The target is a sugar-non-specific nuclease inhibitor NuiA-like protein from Hymenobacteraceae: MPSSLQQLEQAVQGLWFISESESALEPFSLPAGTSLETEADFLKAIGVTGQPVEQVTLPYFFRNMVRQDQEDPAQQAIAQRFIALQQWLETNLQEVRVYRVGQIQIQAYVVGKTTEGAWLGLKTTLIET

The starting binder was a 118-residue nanobody (VHH): ELQLVESGGGLVQAGGSLTVSCAASGFTLSSYIMHWSRQAPGKERELVATIPSAGAITYADTVKGRFTISRDNAKNTLYLQMNSLKPEDTAMYYCARLVFGRGGSSYWGQGTQVTVSG

The site has a strand portion, where target Trp16 and Ile18 offer hydrophobic surface beside acidic Glu22, and a helical portion that includes Asn64, Met65, Pro73, Ala74, Gln75 and Ile78. A loop between the helical stretches carries Arg67, Gln70 and Asp72. Numbering is sequential along each chain and follows no antibody scheme.

Initially, binder Ile33 (CDR1) and Pro52 (CDR2) covered the strand portion, while Leu98 and Phe100 (CDR3) reached the helices. Binder His35, Leu47, Ser106 and Trp108 gathered around target Asp72, Pro73 and Ala74. All structures and binding outcomes here were computed, and none was measured.

Trial 1 introduced Tyr32Arg and Ser106Lys, and the complex was predicted to form far less readily than with the starting design. Binder Tyr32 had only grazed target Glu22, but Ser106 had rested against target Asp72 and hydrogen-bonded to it. The variant could not be placed reliably, so there were no new contacts to read. Lysine near an aspartate sounds attractive, yet its long side chain may be unable to reproduce a serine's close hydrogen bond.

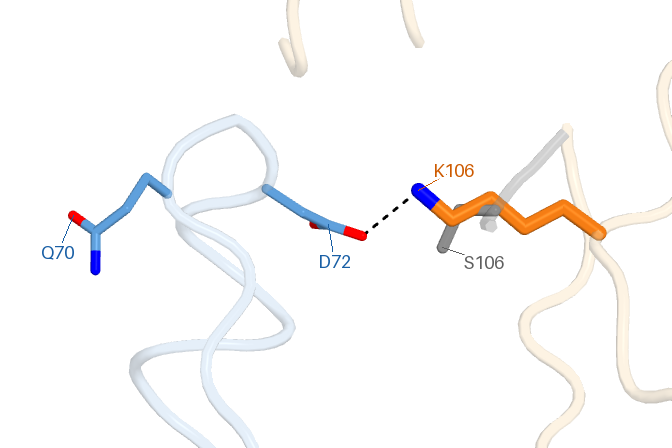
Ser106Lys is shown near target Gln70 and Asp72, with the old side chain in gray, the new one in orange and target residues in blue. Only one of the repeated predictions is pictured each time, with dashes for its possible hydrogen bonds; the discussion ignores those that don't recur across predictions.

Trial 2 paired Ile33Arg with Val99Ser, and modeling suggested much looser binding than the baseline, still the starting design. Binder Ile33 had lain across target Trp16, Ile18 and Glu22, whereas Val99 had little contact. No dependable pose emerged. My inference is that putting a charge on a largely hydrophobic patch cost more than Glu22 could repay, although the serine may have contributed.

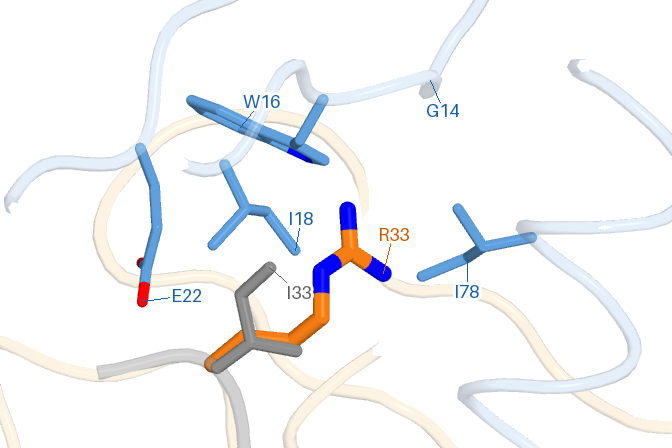
Ile33Arg is overlaid on the earlier pose, among target Trp16, Ile18, Glu22 and Ile78.

Following His35Val and Pro52Tyr in trial 3, the nanobody was predicted to bind much more weakly. Binder His35 had hydrogen-bonded to target Asp72 and touched Ala74, while Pro52 had leaned on target Trp16. Valine's side chain cannot make that bond, and tyrosine needs much more room than proline. Either could have mattered, but the variant's placement was too uncertain to tell.

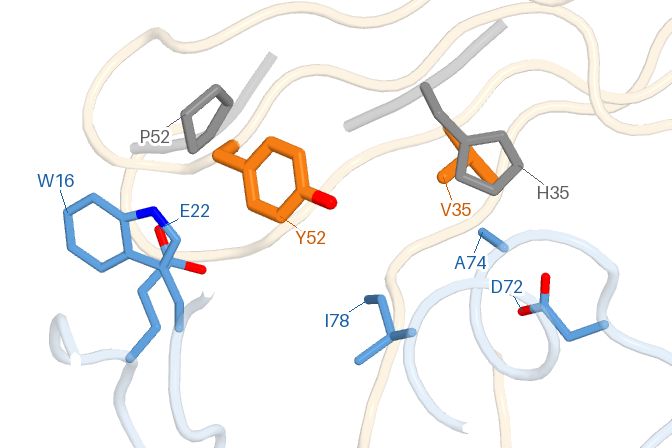
Pro52Tyr and His35Val appear with target Trp16, Glu22, Asp72 and Ala74.

The Ile33Phe and Phe100Ile variant of trial 4 was expected to bind more tightly than the baseline. Binder Phe33 kept the contacts with target Ile18 and Glu22 and exchanged Trp16 for Ile78. Binder Ile100 retained target Ile18, Met65, Gln75 and Ile78 and added Asn64. Elsewhere, binder Pro52 eased off target Trp16, and binder Leu98 off target Ala74. Moving the aromatic ring from CDR3 to CDR1 plausibly let the two side chains fit better around Ile18 and Ile78. Both mutations were carried forward as the new baseline.

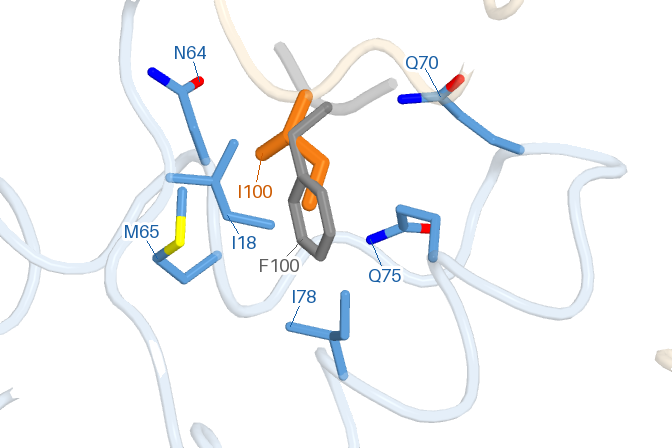
Phe100Ile is shown among target Ile18, Asn64, Met65, Gln75 and Ile78.

With Phe33Arg and Gly101Arg in trial 5, the complex was predicted to form far less readily. The ring covering target Ile18 and Ile78 was gone, and a glycine that had skimmed target Asn64 and Arg67 became large and positive. No trustworthy complex resulted. As in trial 2, the result was consistent with position 33 needing a hydrophobic side chain, though neither trial tested arginine alone.

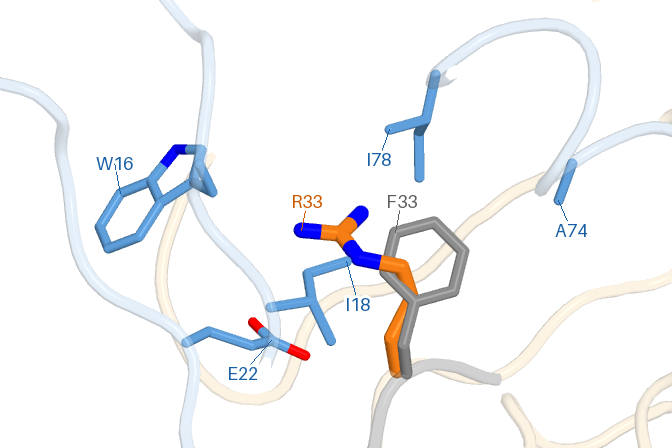
Phe33Arg is superimposed on the earlier pose, near target Trp16, Ile18, Glu22 and Ile78.

For Pro52Lys and Gly101Tyr in trial 6, modeling pointed to much looser binding. Binder Pro52 had been only marginally in touch with target Glu22, as had binder Gly101 with target Asn64 and Arg67. Those faint contacts do not explain the loss, and the variant had no reliable pose. Proline and glycine both influence backbone shape, so the loops themselves may have changed.

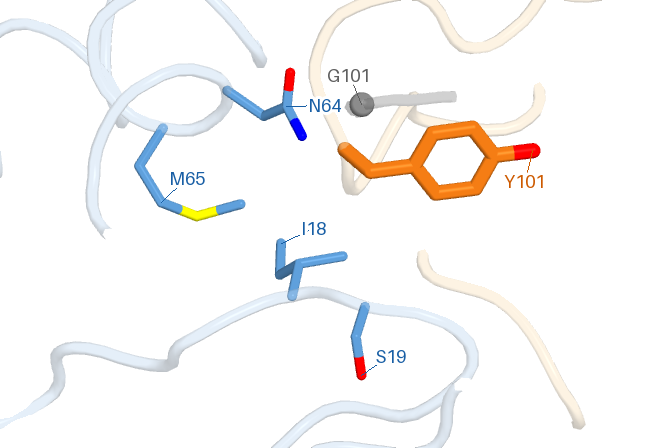
Gly101Tyr is laid onto the earlier pose, beside target Ile18, Ser19, Asn64 and Met65.

After Ser53Tyr and Ala54Tyr in trial 7, predicted binding was weaker. Both CDR2 positions kept their backbone hydrogen bonds with target Glu22, but the additional bond from Ser53 to that glutamate disappeared. Position 54 also shifted its packing from target Trp16 to Glu22. Tyrosine carries its hydroxyl much farther out than serine does, which probably suits this close approach poorly.

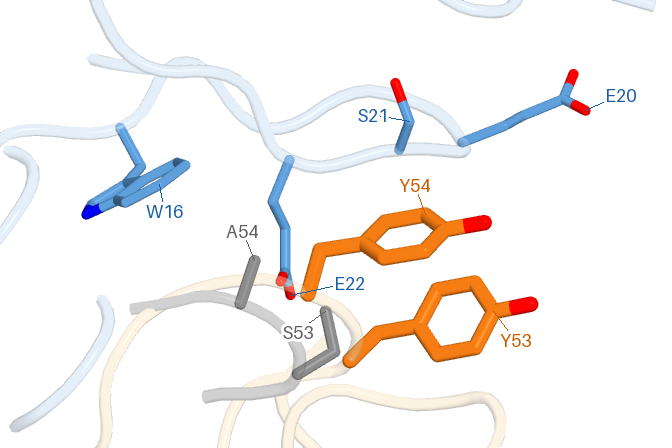
Ser53Tyr and Ala54Tyr are drawn with target Trp16, Glu20, Ser21 and Glu22.

Trial 8's variant, Gly55Trp with Ile100Tyr, was expected to bind less tightly than the baseline. Binder Trp55 spread over target Leu15, Trp16 and Glu22, where glycine had made almost no contact, and binder Leu98 regained target Ala74. However, Tyr100 lost target Gln75 and Ile78 while keeping Ile18, Asn64 and Met65. The added surface in CDR2 may have failed to offset a poorer fit by the bigger, more polar residue in CDR3.

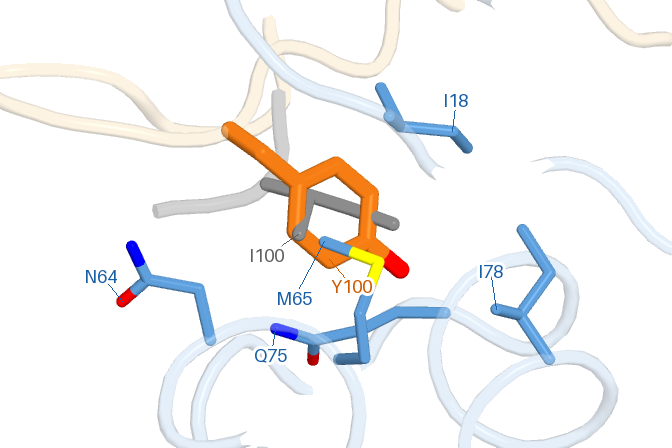
Ile100Tyr is shown with target Ile18, Asn64, Met65, Gln75 and Ile78.

When trial 9 introduced Pro52Tyr and Leu98Lys, the complex was predicted to form much less readily. Binder Leu98 had sat against target Gln75, while Pro52 only brushed target Glu22. The variant had no credible placement. Lysine at 98 may have put a charge in a sheltered spot, but Pro52Tyr had also been part of the steep drop in trial 3, so either remained suspect.

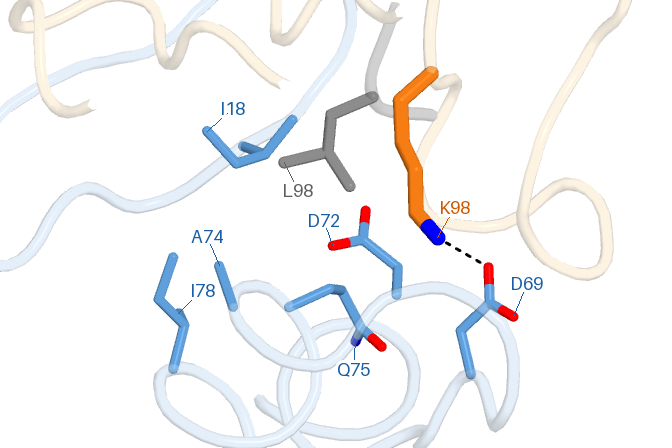
Leu98Lys appears near target Asp72, Ala74, Gln75 and Ile78.

Trial 10 combined Gly101Ser and Arg102Lys, and the modeled complex suggested tighter binding. Both CDR3 positions had scarcely engaged the target before. Now Ser101 made a backbone hydrogen bond with target Arg67, while Lys102 made one with target Asn64 and lay against Arg67. Binder Ile100 and Gly104 also gained backbone bonds with Arg67, and binder Gly55 gained one with target Glu22.

Some packing was lost, between binder Phe33 and target Glu22 and between binder Ile100 and target Asn64. Because the new bonds involved backbone, the pair probably helped by letting CDR3 settle along the target's loop. Both mutations joined the baseline.

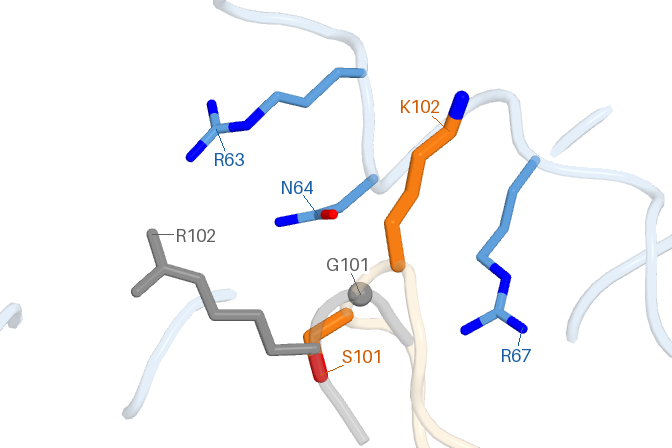
Gly101Ser and Arg102Lys are shown by target Arg63, Asn64 and Arg67, with the old binder laid onto the new pose.

Following Pro52Arg and Gly55Met in trial 11, the nanobody was predicted to bind far more weakly. Binder Pro52 had lain at the fringe of target Glu22, with which Gly55 had its backbone bond. No convincing pose was found to support a salt bridge from the arginine. Glycine permits backbone angles that methionine disfavors, so this pair may have distorted the CDR2 turn.

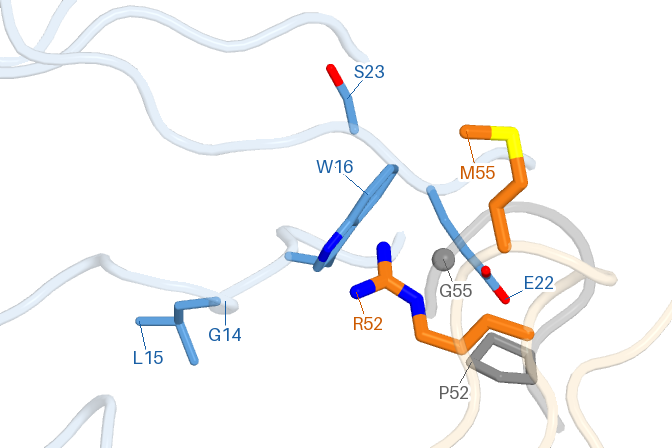
Pro52Arg and Gly55Met are overlaid on the earlier pose, near target Leu15, Trp16, Glu22 and Ser23.

The Ala56Phe and Ile100Leu variant of trial 12 was expected to bind less tightly than the baseline. Binder position 56 went from grazing target Trp16 to lying on Gly14. Leu100 kept target Ile18, Met65 and the backbone bond with Arg67, but traded Ile78 for Gln75. Binder Leu98 picked up target Ala74, and binder Gly55 lost its bond with target Glu22. As in trial 8, the decline accompanied a loss of contact between position 100 and Ile78, suggesting that isoleucine's particular branching suited this patch.

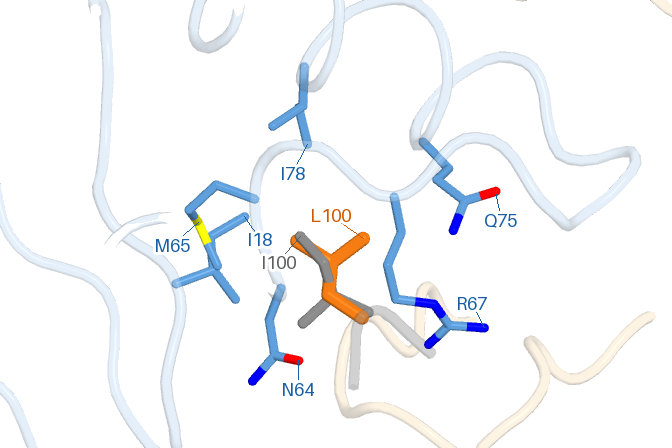
Ile100Leu is drawn among target Ile18, Met65, Arg67, Gln75 and Ile78.

With Ala54His and Gly104Gln in trial 13, the complex was predicted to form far less readily. Binder Gln104 preserved the backbone bond with target Arg67, but positions 54 and 55 lost theirs with target Glu22. Binder Phe33 left target Ile18 for packing and a backbone bond with Glu22. Binder His35 lost its bond to target Asp72, although Leu98 gained target Ala74. One reading is that the bulkier residue at 54 nudged the nanobody out of register, disturbing contacts well beyond CDR2.

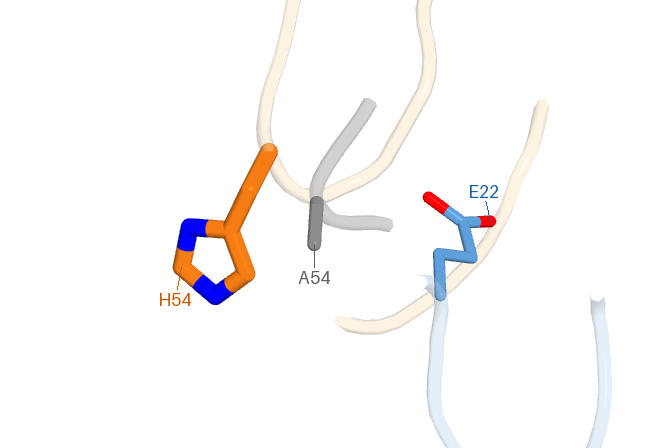
Ala54His is shown next to target Glu22.

Trial 14 made Pro52Glu and Val99Leu, which modeling suggested would greatly loosen binding. Binder Val99 had by then acquired a backbone hydrogen bond with target Gln70, and Pro52 was just within reach of target Glu22. The variant's pose was unresolved. Repulsion between the two glutamates is a reasonable guess, though leucine could also have unsettled CDR3.

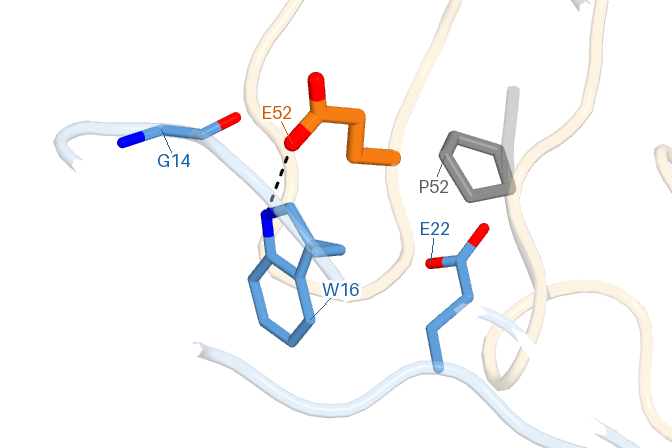
Pro52Glu appears with target Gly14, Trp16 and Glu22.

After Ala54His and Leu98Lys in trial 15, predicted binding was much weaker. Binder Ala54 had supplied a backbone bond with target Glu22, and Leu98 had packed against target Gln75. Each mutation had already featured in a large loss. The histidine had still allowed a defined pose in trial 13, whereas this variant had none, hinting that lysine at 98 added trouble of its own.

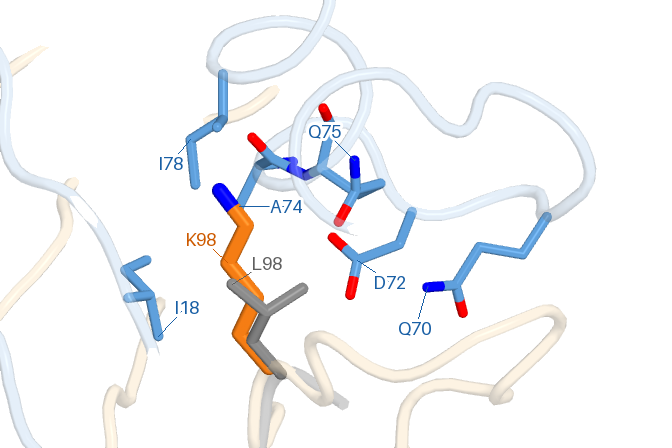
Leu98Lys is superimposed on the earlier pose, among target Gln70, Asp72, Ala74, Gln75 and Ile78.

Trial 16's variant, Phe33Met with Leu98Pro, was expected to bind far less tightly than the baseline. Binder Phe33 had covered target Ile18 and Ile78, with Leu98 against target Gln75, and no reliable arrangement replaced those contacts. Methionine is hydrophobic but lacks a rigid ring, and proline could have distorted the base of CDR3. Their effects could not be separated.

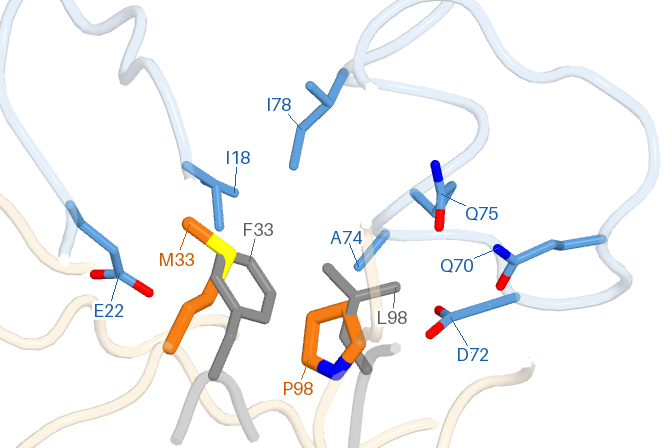
Phe33Met and Leu98Pro are shown with target Ile18, Glu22, Gln75 and Ile78.

When trial 17 introduced Pro52Ile and Ser101Lys, the complex was predicted to form more readily. Binder Ile52 packed against target Trp16 and Glu22, where proline had made little contact, and Lys101 kept the backbone bond with target Arg67. Binder Ala56 also settled onto Trp16, and Ile100 regained target Asn64, although binder Ala54 and Gly55 gave up their backbone bonds with Glu22. Better hydrophobic coverage of the tryptophan is a plausible explanation, but the lysine may share the credit. Both mutations were carried forward.

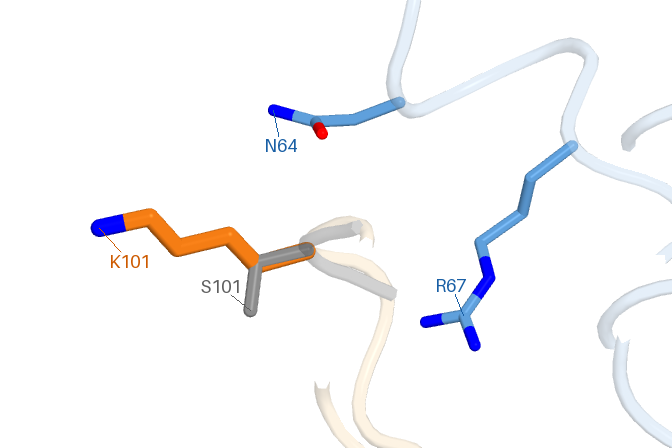
Ser101Lys is drawn beside target Asn64 and Arg67.

For Ile52Arg and Leu98Arg in trial 18, modeling suggested much looser binding than the new baseline. Binder Ile52 had covered target Trp16 and Glu22, and Leu98 had met target Gln75. The variant could not be positioned with confidence. Both mutations replaced compact nonpolar side chains with long charged ones, and the result agreed with the earlier trials that put charge at either position.

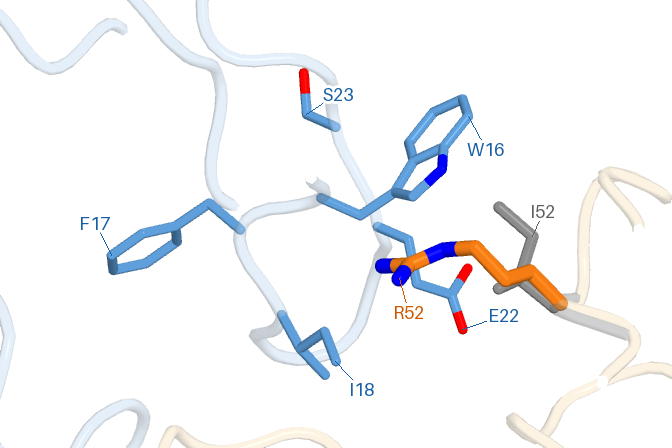
Ile52Arg is laid onto the earlier pose, near target Trp16, Phe17, Ile18 and Glu22.

The best design overall came from trial 17 and was predicted to bind far better than the start. Relative to that sequence, it carried Ile33Phe, Pro52Ile, Phe100Ile, Gly101Lys and Arg102Lys: ELQLVESGGGLVQAGGSLTVSCAASGFTLSSYFMHWSRQAPGKERELVATIISAGAITYADTVKGRFTISRDNAKNTLYLQMNSLKPEDTAMYYCARLVIKKGGSSYWGQGTQVTVSG

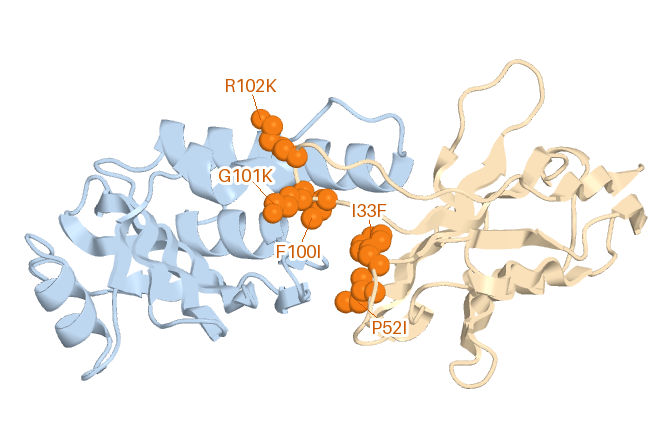
The whole final complex is shown with the target in pale blue, the binder in pale orange and the side chains that differ from the start as orange spheres.

Against this target, the predictions favor closely fitted hydrophobic side chains: binder Phe33 on target Ile18 and Ile78, binder Ile100 on those two and Met65, binder Ile52 on target Trp16, and binder Leu98 on target Gln75. They also favor a CDR3 that makes backbone hydrogen bonds with target Asn64, Arg67 and Gln70, an arrangement compatible with lysines at 101 and 102. The best model retained hydrogen bonds from binder His35 and Ser106 to target Asp72 and from binder Ser53 to target Glu22, with framework Arg45, Leu47 and Trp108 around target Pro73.

The predictions disfavor charge at binder positions 33, 52 and 98, even with acidic target residues nearby. They also argue against tyrosine at 52, bulky side chains from 53 to 56, and replacements at 100 that let go of target Ile78. Since every trial changed two residues, these preferences are best supported where they recurred with different partner mutations.